We start with a 94-residue minibinder set against the xRRM domain of the La-related protein 7 homolog from Schizosaccharomyces pombe.

The target: DFTKNLLTRIKNLHPLTNKSTIHSLLSYVFSRQTQNIACEPMYIDYRKDETEAIIRWKTPLHAETCINAFRTQERKQNSHDDIRAHRKKGSSRPFLIAELITGEEEKNYWRMLKK

The starting binder: SVIMELEGYRFRLEKVEEEGDNLVQIYVKNLKTGEEKLMHIFEYDPDDEPSEEEDRRHFAAIAEVIKKQLGDNSKVDAKELAKLLLAMYRQVRQ

The two are predicted to dock like this:
């Protein structure tokens, strides 16, 4: 058994970024939210040279906040150490996208963790 | 600032600069209770002019988030709110 709706996927991260930068970026993004909810990722699943990460959040509300933050504010991670991810004129980077991981993929994530 | 009303709520947009960031704050006042809350904040680039489609998509998302915060009993239509907020944003940005 597992708590549902704790997992988000963040897409289009800079390929040279790292876990520490991802954490700082998420902290900045949450600081711009008005719901009085602190950035509390329990785990950041990121592998070197990939452009996606899976974030396991403390509560479903944290995951929802993350998704809404990226849905309501266009952001591009313009360099490997960019933590503010402002949309910059002329940047060719794709927009950061946050998605909730649900269904079979969610079940598979937790199953692989429990082994 | 720009102020407009819709279905018992007053929406106020304020343009603010903080630490080099250009922000718009959206305050929402419930006219029956008098309670006002900072409901949403977003960043804009004064040198970047998004397309009409980008603006519509952006404010549709913002309106949906705000509508959810207003609750199920709200008479506010998210589509109408999106149009209102976009119009207000274009005014405050000038």
């Amino acid at each position: 058994d597992f708590t549902k709706n704790l997992l988000t996927r963040i897409k289009n991260l800079h390929p040279l970024t790292n876990k520490s930068t991802i954490h700082s970026l998420l902290s900045y993004v949450f600081s711009r939210q008005t719901q009085n909810i602190a950035c509390e990722p329990m785990y950041i699943d990121y592998r070197k040279d990939e452009t996606e990460a899976i974030i396991r959040w403390k509560t479903p509300l944290h995951a929802e906040t993350c998704i809404n933050a990226f849905r309501t504010q266009e952001r591009k991670q313009n360099s490997h150490d960019d933590i503010r991810a402002h949309r910059k004129k002329g940047s060719s980077r794709p927009f950061l996208i946050a998605e909730l991981i649900t269904g079979e993929e969610e079940k598979n994530y937790w199953r692989m963790l429990k082994k | 600032s720009v102020i407009m009303e819709l279905e018992g709520y007053r929406f106020r947009l304020e343009k603010v600069e903080e630490e080099g960031d250009n922000l718009v704050q959206i305050y929402v006042k419930n006219l029956k209770t008098g309670e006002e809350k900072l409901m949403h904040i977003f960043e804009y680039d004064p040198d970047d002019e998004p397309s009409e489609e980008e603006d519509r998509r952006h404010f549709a998302a913002i309106a949906e988030v705000i509508k959810k915060q207003l609750g199920d009993n709200s008479k506010v239509d998210a589509k109408e709110l999106a149009k209102l907020l976009l119009a207000m944003y274009r005014q405050v940005r000038q």

The structures here are computed, so read every effect on binding as a prediction, not a measurement.

The binder's third and fourth strands present D21 and E43 to a basic patch, where both hydrogen-bond to target Y28 and H86 and pair with arginines, including R32. Nearby, binder L38 and I41 rest against target T34. The binder's first helix covers target T72, with salt bridges on either side.

## Mutant 1: E19Y/H58D

E19Y/H58D brings a large predicted loss. Originally, binder E19 pairs with target R84, while H58 lies against target T72 and hydrogen-bonds to its backbone. The mutant cannot be placed reliably, so we can neither read its contacts nor blame one change.

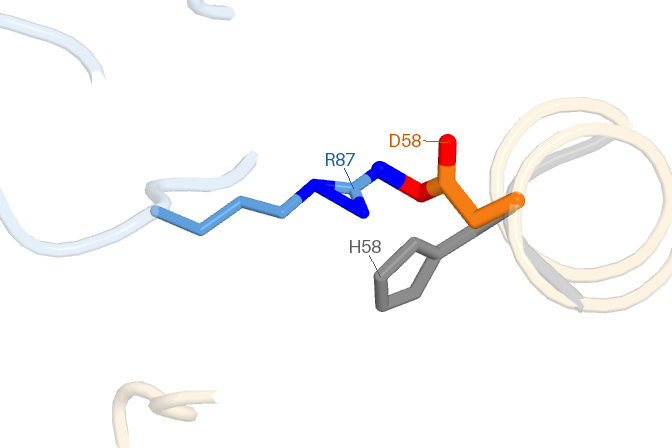
H58D near target R87, with the old binder overlaid on the new pose, the old side chain gray, the new one orange and the target blue. In every panel, a dashed line is a polar contact in that particular model; some don't hold up in repeat predictions, and the text doesn't count them.

## Mutant 2: M39Q/E43Q/D45T/D48Q

M39Q/E43Q/D45T/D48Q comes out far behind in the prediction, with no dependable pose. The binder gives up acids that pair with target arginines: E43 with R32 and R75, and D48 with R87. Lost charge complementarity is a plausible cause, though no change is isolated.

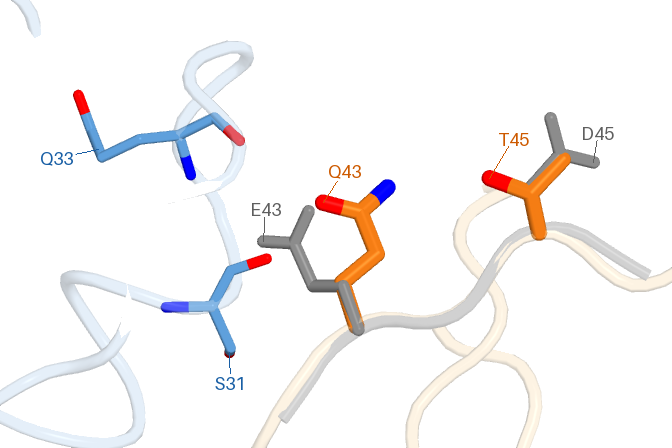
E43Q and D45T with target S31 and Q33, the old binder overlaid on the new pose.

## Mutant 3: E17K

E17K leaves predicted binding about level. Neither side chain at this second-strand position holds a target contact, which may explain why charge reversal is tolerated, although binder R57 loses its salt bridge to target E74. The starting design remains the current lead.

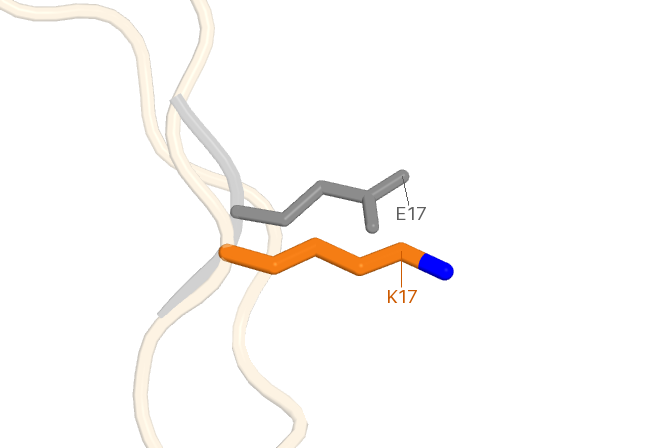
E17K, with no target residue near enough to draw.

## Mutant 4: I41E

With I41E, the modelled interface deteriorates sharply. On the fourth strand, packing against target T34 gives way to a salt bridge with target R32. Meanwhile, binder D21 loses its links to target Y28, R32 and R84, suggesting that the new acid disrupts an established network.

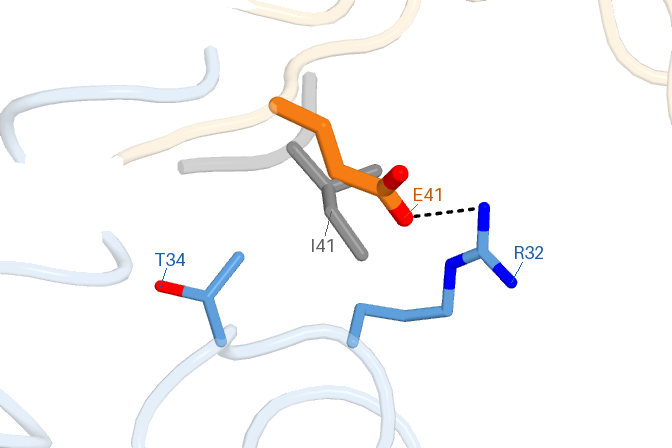
I41E beside target R32 and T34.

## Mutant 5: P50R/R90K

P50R/R90K is a better predicted binder and becomes the current lead. The loop proline only grazes target R87; arginine pairs with target E74, despite lying near R87's like charge. Binder position 90, in the second helix, has no steady contact either way. The loop seems the likelier source, but the changes are not separated.

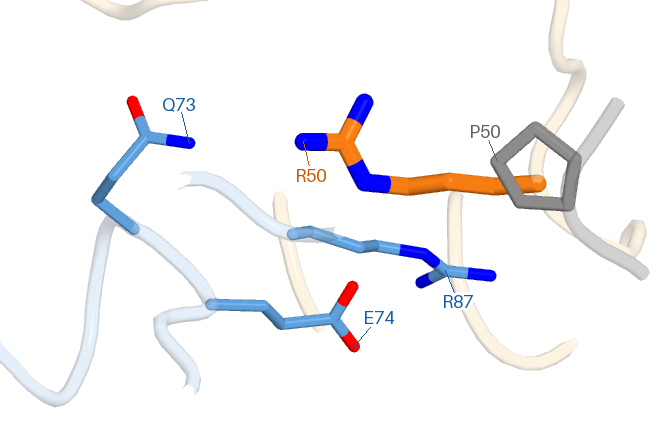
P50R with target Q73, E74 and R87.

## Mutant 6: E18Y/K68R

E18Y/K68R makes no appreciable predicted difference. Binder R68 keeps the lysine's salt bridge to target E64. Y18 rests on target R32, which the glutamate scarcely reached, but binder L23 and E43 lose contacts with that arginine, perhaps offsetting the addition.

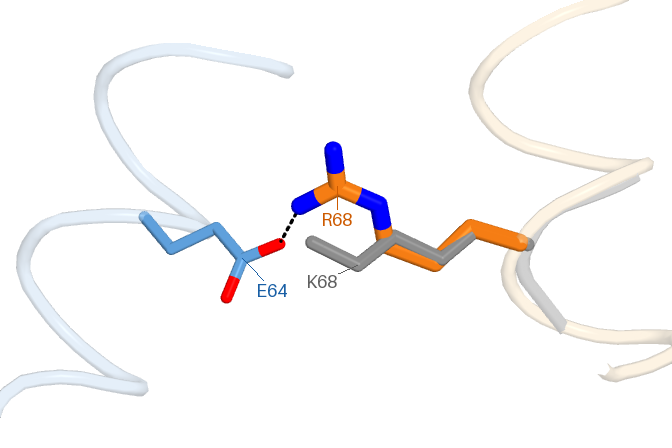
Binder K68R opposite target E64.

## Mutant 7: H40Y/E54W

H40Y/E54W is a much poorer predicted binder. In the current lead, H40 sits against target T72 and E54 pairs with target R87. Added bulk or lost charge could be responsible, but the mutant's placement is too uncertain to tell.

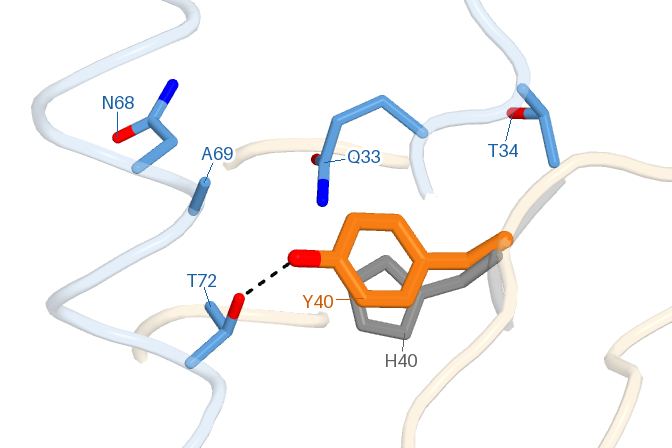
H40Y among target T34, N68 and T72.

## Mutant 8: R50Q/I62Y

For R50Q/I62Y, the predicted loss is large. Q50 gives up the salt bridge to target E74, while Y62, in the first helix, still meets target T72. Binder E43 also loses bonds to target R32 and H86. The larger ring may shift the fit, though it is never tested alone.

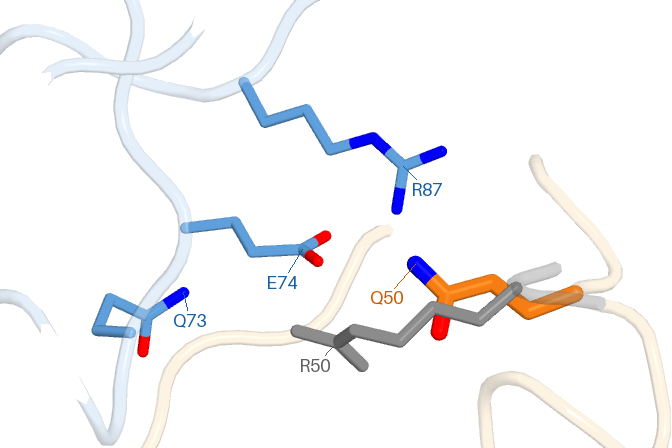
R50Q with target Q73, E74 and R87.

## Mutant 9: M39Y

M39Y roughly ties with the current lead in the prediction. This fourth-strand residue hydrogen-bonds to target T34 through its backbone both before and after, so side-chain identity probably matters little.

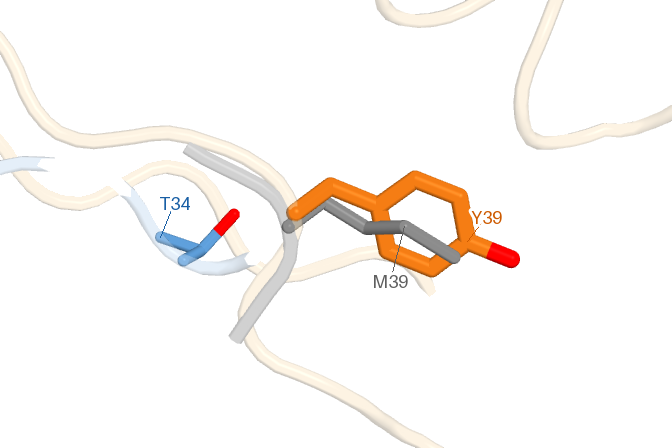
M39Y beside target T34.

## Mutant 10: E18K

E18K comes out slightly ahead in the prediction and joins the current lead. The glutamate only brushes target R32, and the lysine has no lasting target contact. The contacts do not explain this small gain.

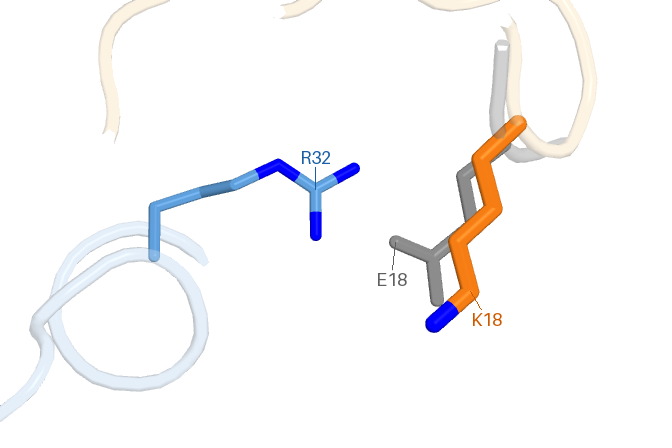
E18K near target R32.

## Mutant 11: I41Y/D48E/E64Q/V65Q

The modelled interface deteriorates badly with I41Y/D48E/E64Q/V65Q. Each replaced residue has a target partner: I41 and V65 lie against T34 and N68, while binder D48 and E64 pair with R87 and R71. No trustworthy pose emerges, and the cause remains unresolved.

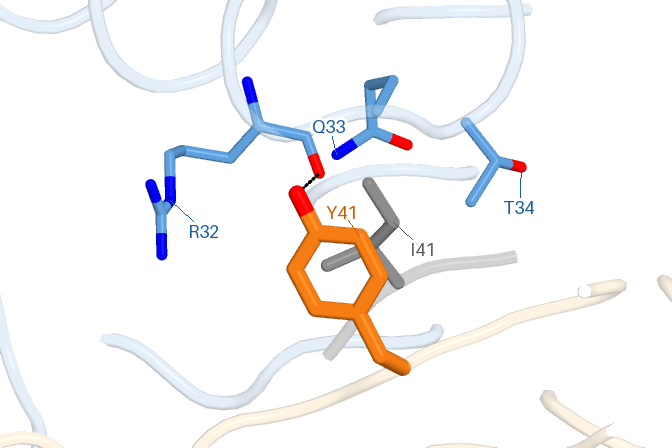
I41Y with target R32, Q33 and T34.

## Mutant 12: I41Q/D47E

Predicted binding holds steady with I41Q/D47E, and the current lead stays. Glutamine preserves the isoleucine's packing against target T34 and adds a hydrogen bond to the backbone of target R32, though binder E43 loses its salt bridge there. Loop position 47 goes from grazing target K89 to no steady contact.

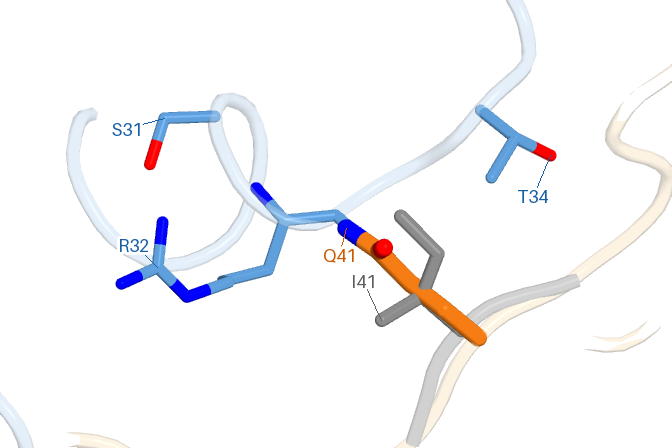
I41Q with target S31, R32 and T34.

## Mutant 13: E19D/M39L/F42V/H58Q

E19D/M39L/F42V/H58Q yields a slight predicted gain, and all four changes carry forward. D19 makes a backbone hydrogen bond to target R84, which E19 hardly reaches in the preceding lead. L39 and Q58 preserve hydrogen bonds to target T34 and T72, and position 42 remains peripheral. Binder E43 also settles against target R32. No single change can take the credit.

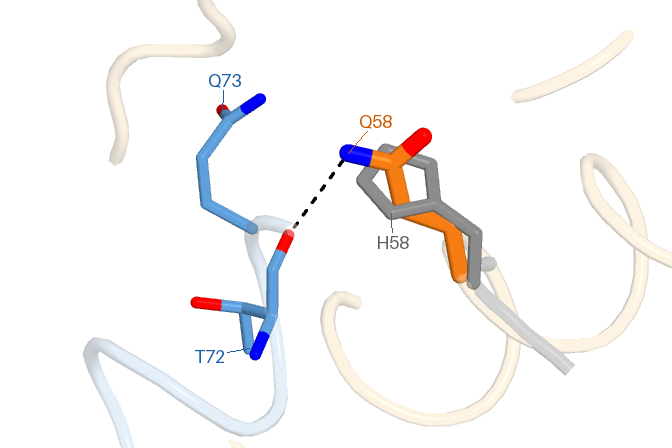
H58Q beside target T72 and Q73.

## Mutant 14: I41E

On this background, I41E is a poorer predicted binder. Isoleucine lies against target R32 and T34, whereas glutamate only skims them, and binder D21 and E43 both lose hydrogen bonds to target H86. Again, an extra acid here appears to unsettle the neighbouring network.

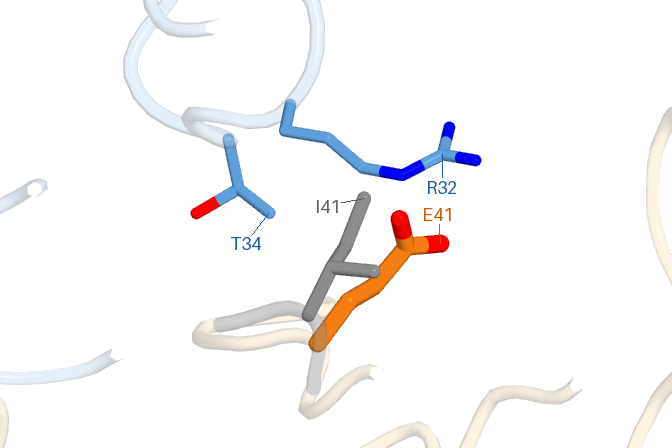
I41E with target R32 and T34.

## Mutant 15: I41R/Q58H

I41R/Q58H comes out behind in the prediction. R41 keeps contact with target T34 and bonds to the backbone of Q33, but no longer rests on R32. H58 retains the hydrogen bond to target T72, while binder E43 loses hold of target Y28. Charge at position 41 is a reasonable suspect, although the reversion may contribute.

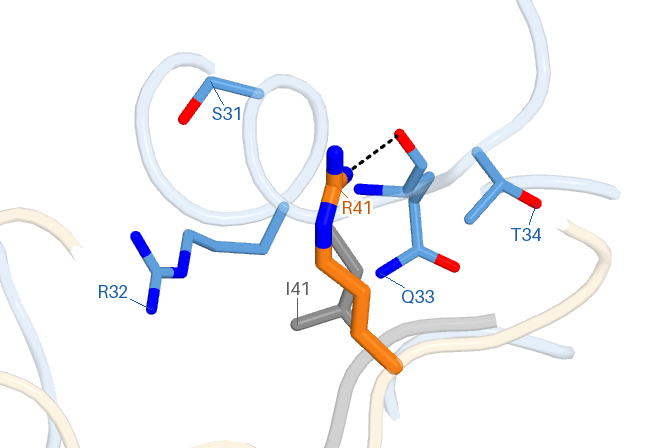
I41R with target S31, R32, Q33 and T34.

## Mutant 16: I41Q/V92L

I41Q/V92L is essentially neutral in the prediction. Q41 maintains the packing against target R32 and T34 and adds a hydrogen bond to the R32 backbone; binder position 92 stays off the interface. An uncharged side chain of moderate size seems sufficient at 41.

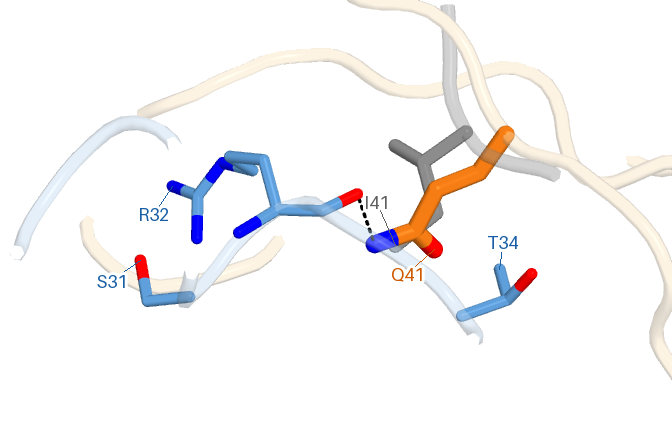
I41Q beside target S31, R32 and T34.

## Mutant 17: R50M

With R50M, predicted binding hardly moves. Methionine forfeits the salt bridge to target E74 but also removes a positive charge beside target R87. Those effects may cancel, and the result cautions us against crediting that bridge for the earlier P50R/R90K gain.

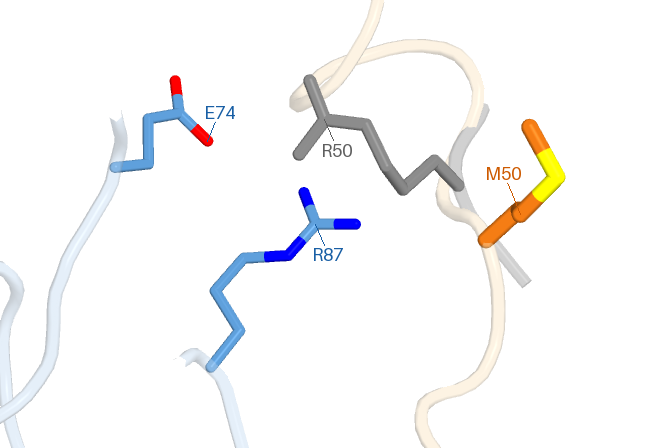
R50M with target E74 and R87.

## Mutant 18: D47E

D47E produces neither a clear predicted gain nor a loss. The loop aspartate has no steady partner, and the longer glutamate merely brushes target K89, consistent with a peripheral position.

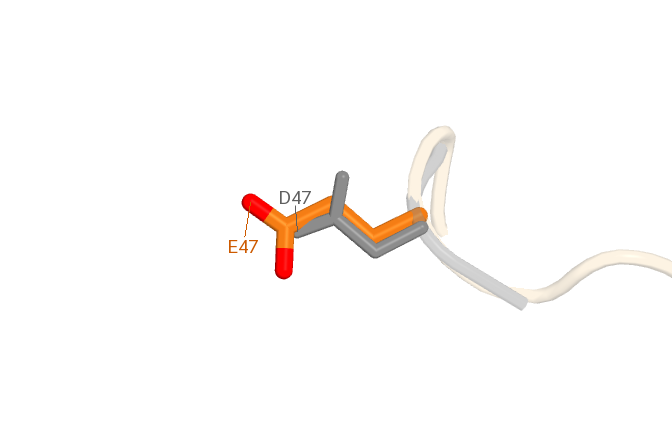
D47E, with no target residue within drawing range.

## What this target wants

The best design is mutant 13, carrying E18K/E19D/M39L/F42V/P50R/H58Q/R90K. It is a far better predicted binder than the start, with a confidently modelled interface.

Its sequence: SVIMELEGYRFRLEKVEKDGDNLVQIYVKNLKTGEEKLLHIVEYDPDDERSEEEDRRQFAAIAEVIKKQLGDNSKVDAKELAKLLLAMYKQVRQ

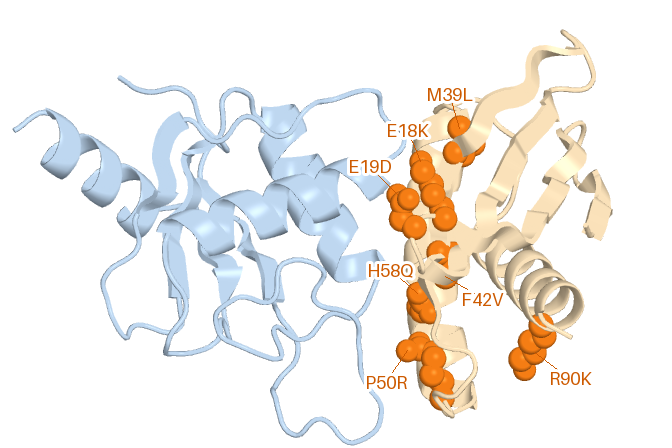
The final complex, with the target pale blue, the binder pale orange and side chains that differ from the start as orange spheres.

The predictions favor keeping acids at binder positions 21 and 43, facing target Y28, H86 and the surrounding arginines, and at 48 and 54, facing target R87. That advice rests on contacts and combined changes, since none of these acids is changed alone. Position 41 suits a moderate, uncharged side chain, isoleucine or glutamine, against target R32 and T34.

Around target T72, the favored designs retain binder H40, A61 and I62, with a hydrogen-bond donor, histidine or glutamine, at 58. Further along, binder V65 meets target N68, an acid at binder 64 faces target R71, and a base at binder 68 faces target E64. Position 39 works through its backbone and accepts several side chains, while 50 takes arginine or methionine.

The predictions argue against glutamate at 41 and, less certainly, arginine there. They also discourage stripping acids from the interface or adding large aromatics at 40, 41 or 62, though those warnings come from changes made in combination.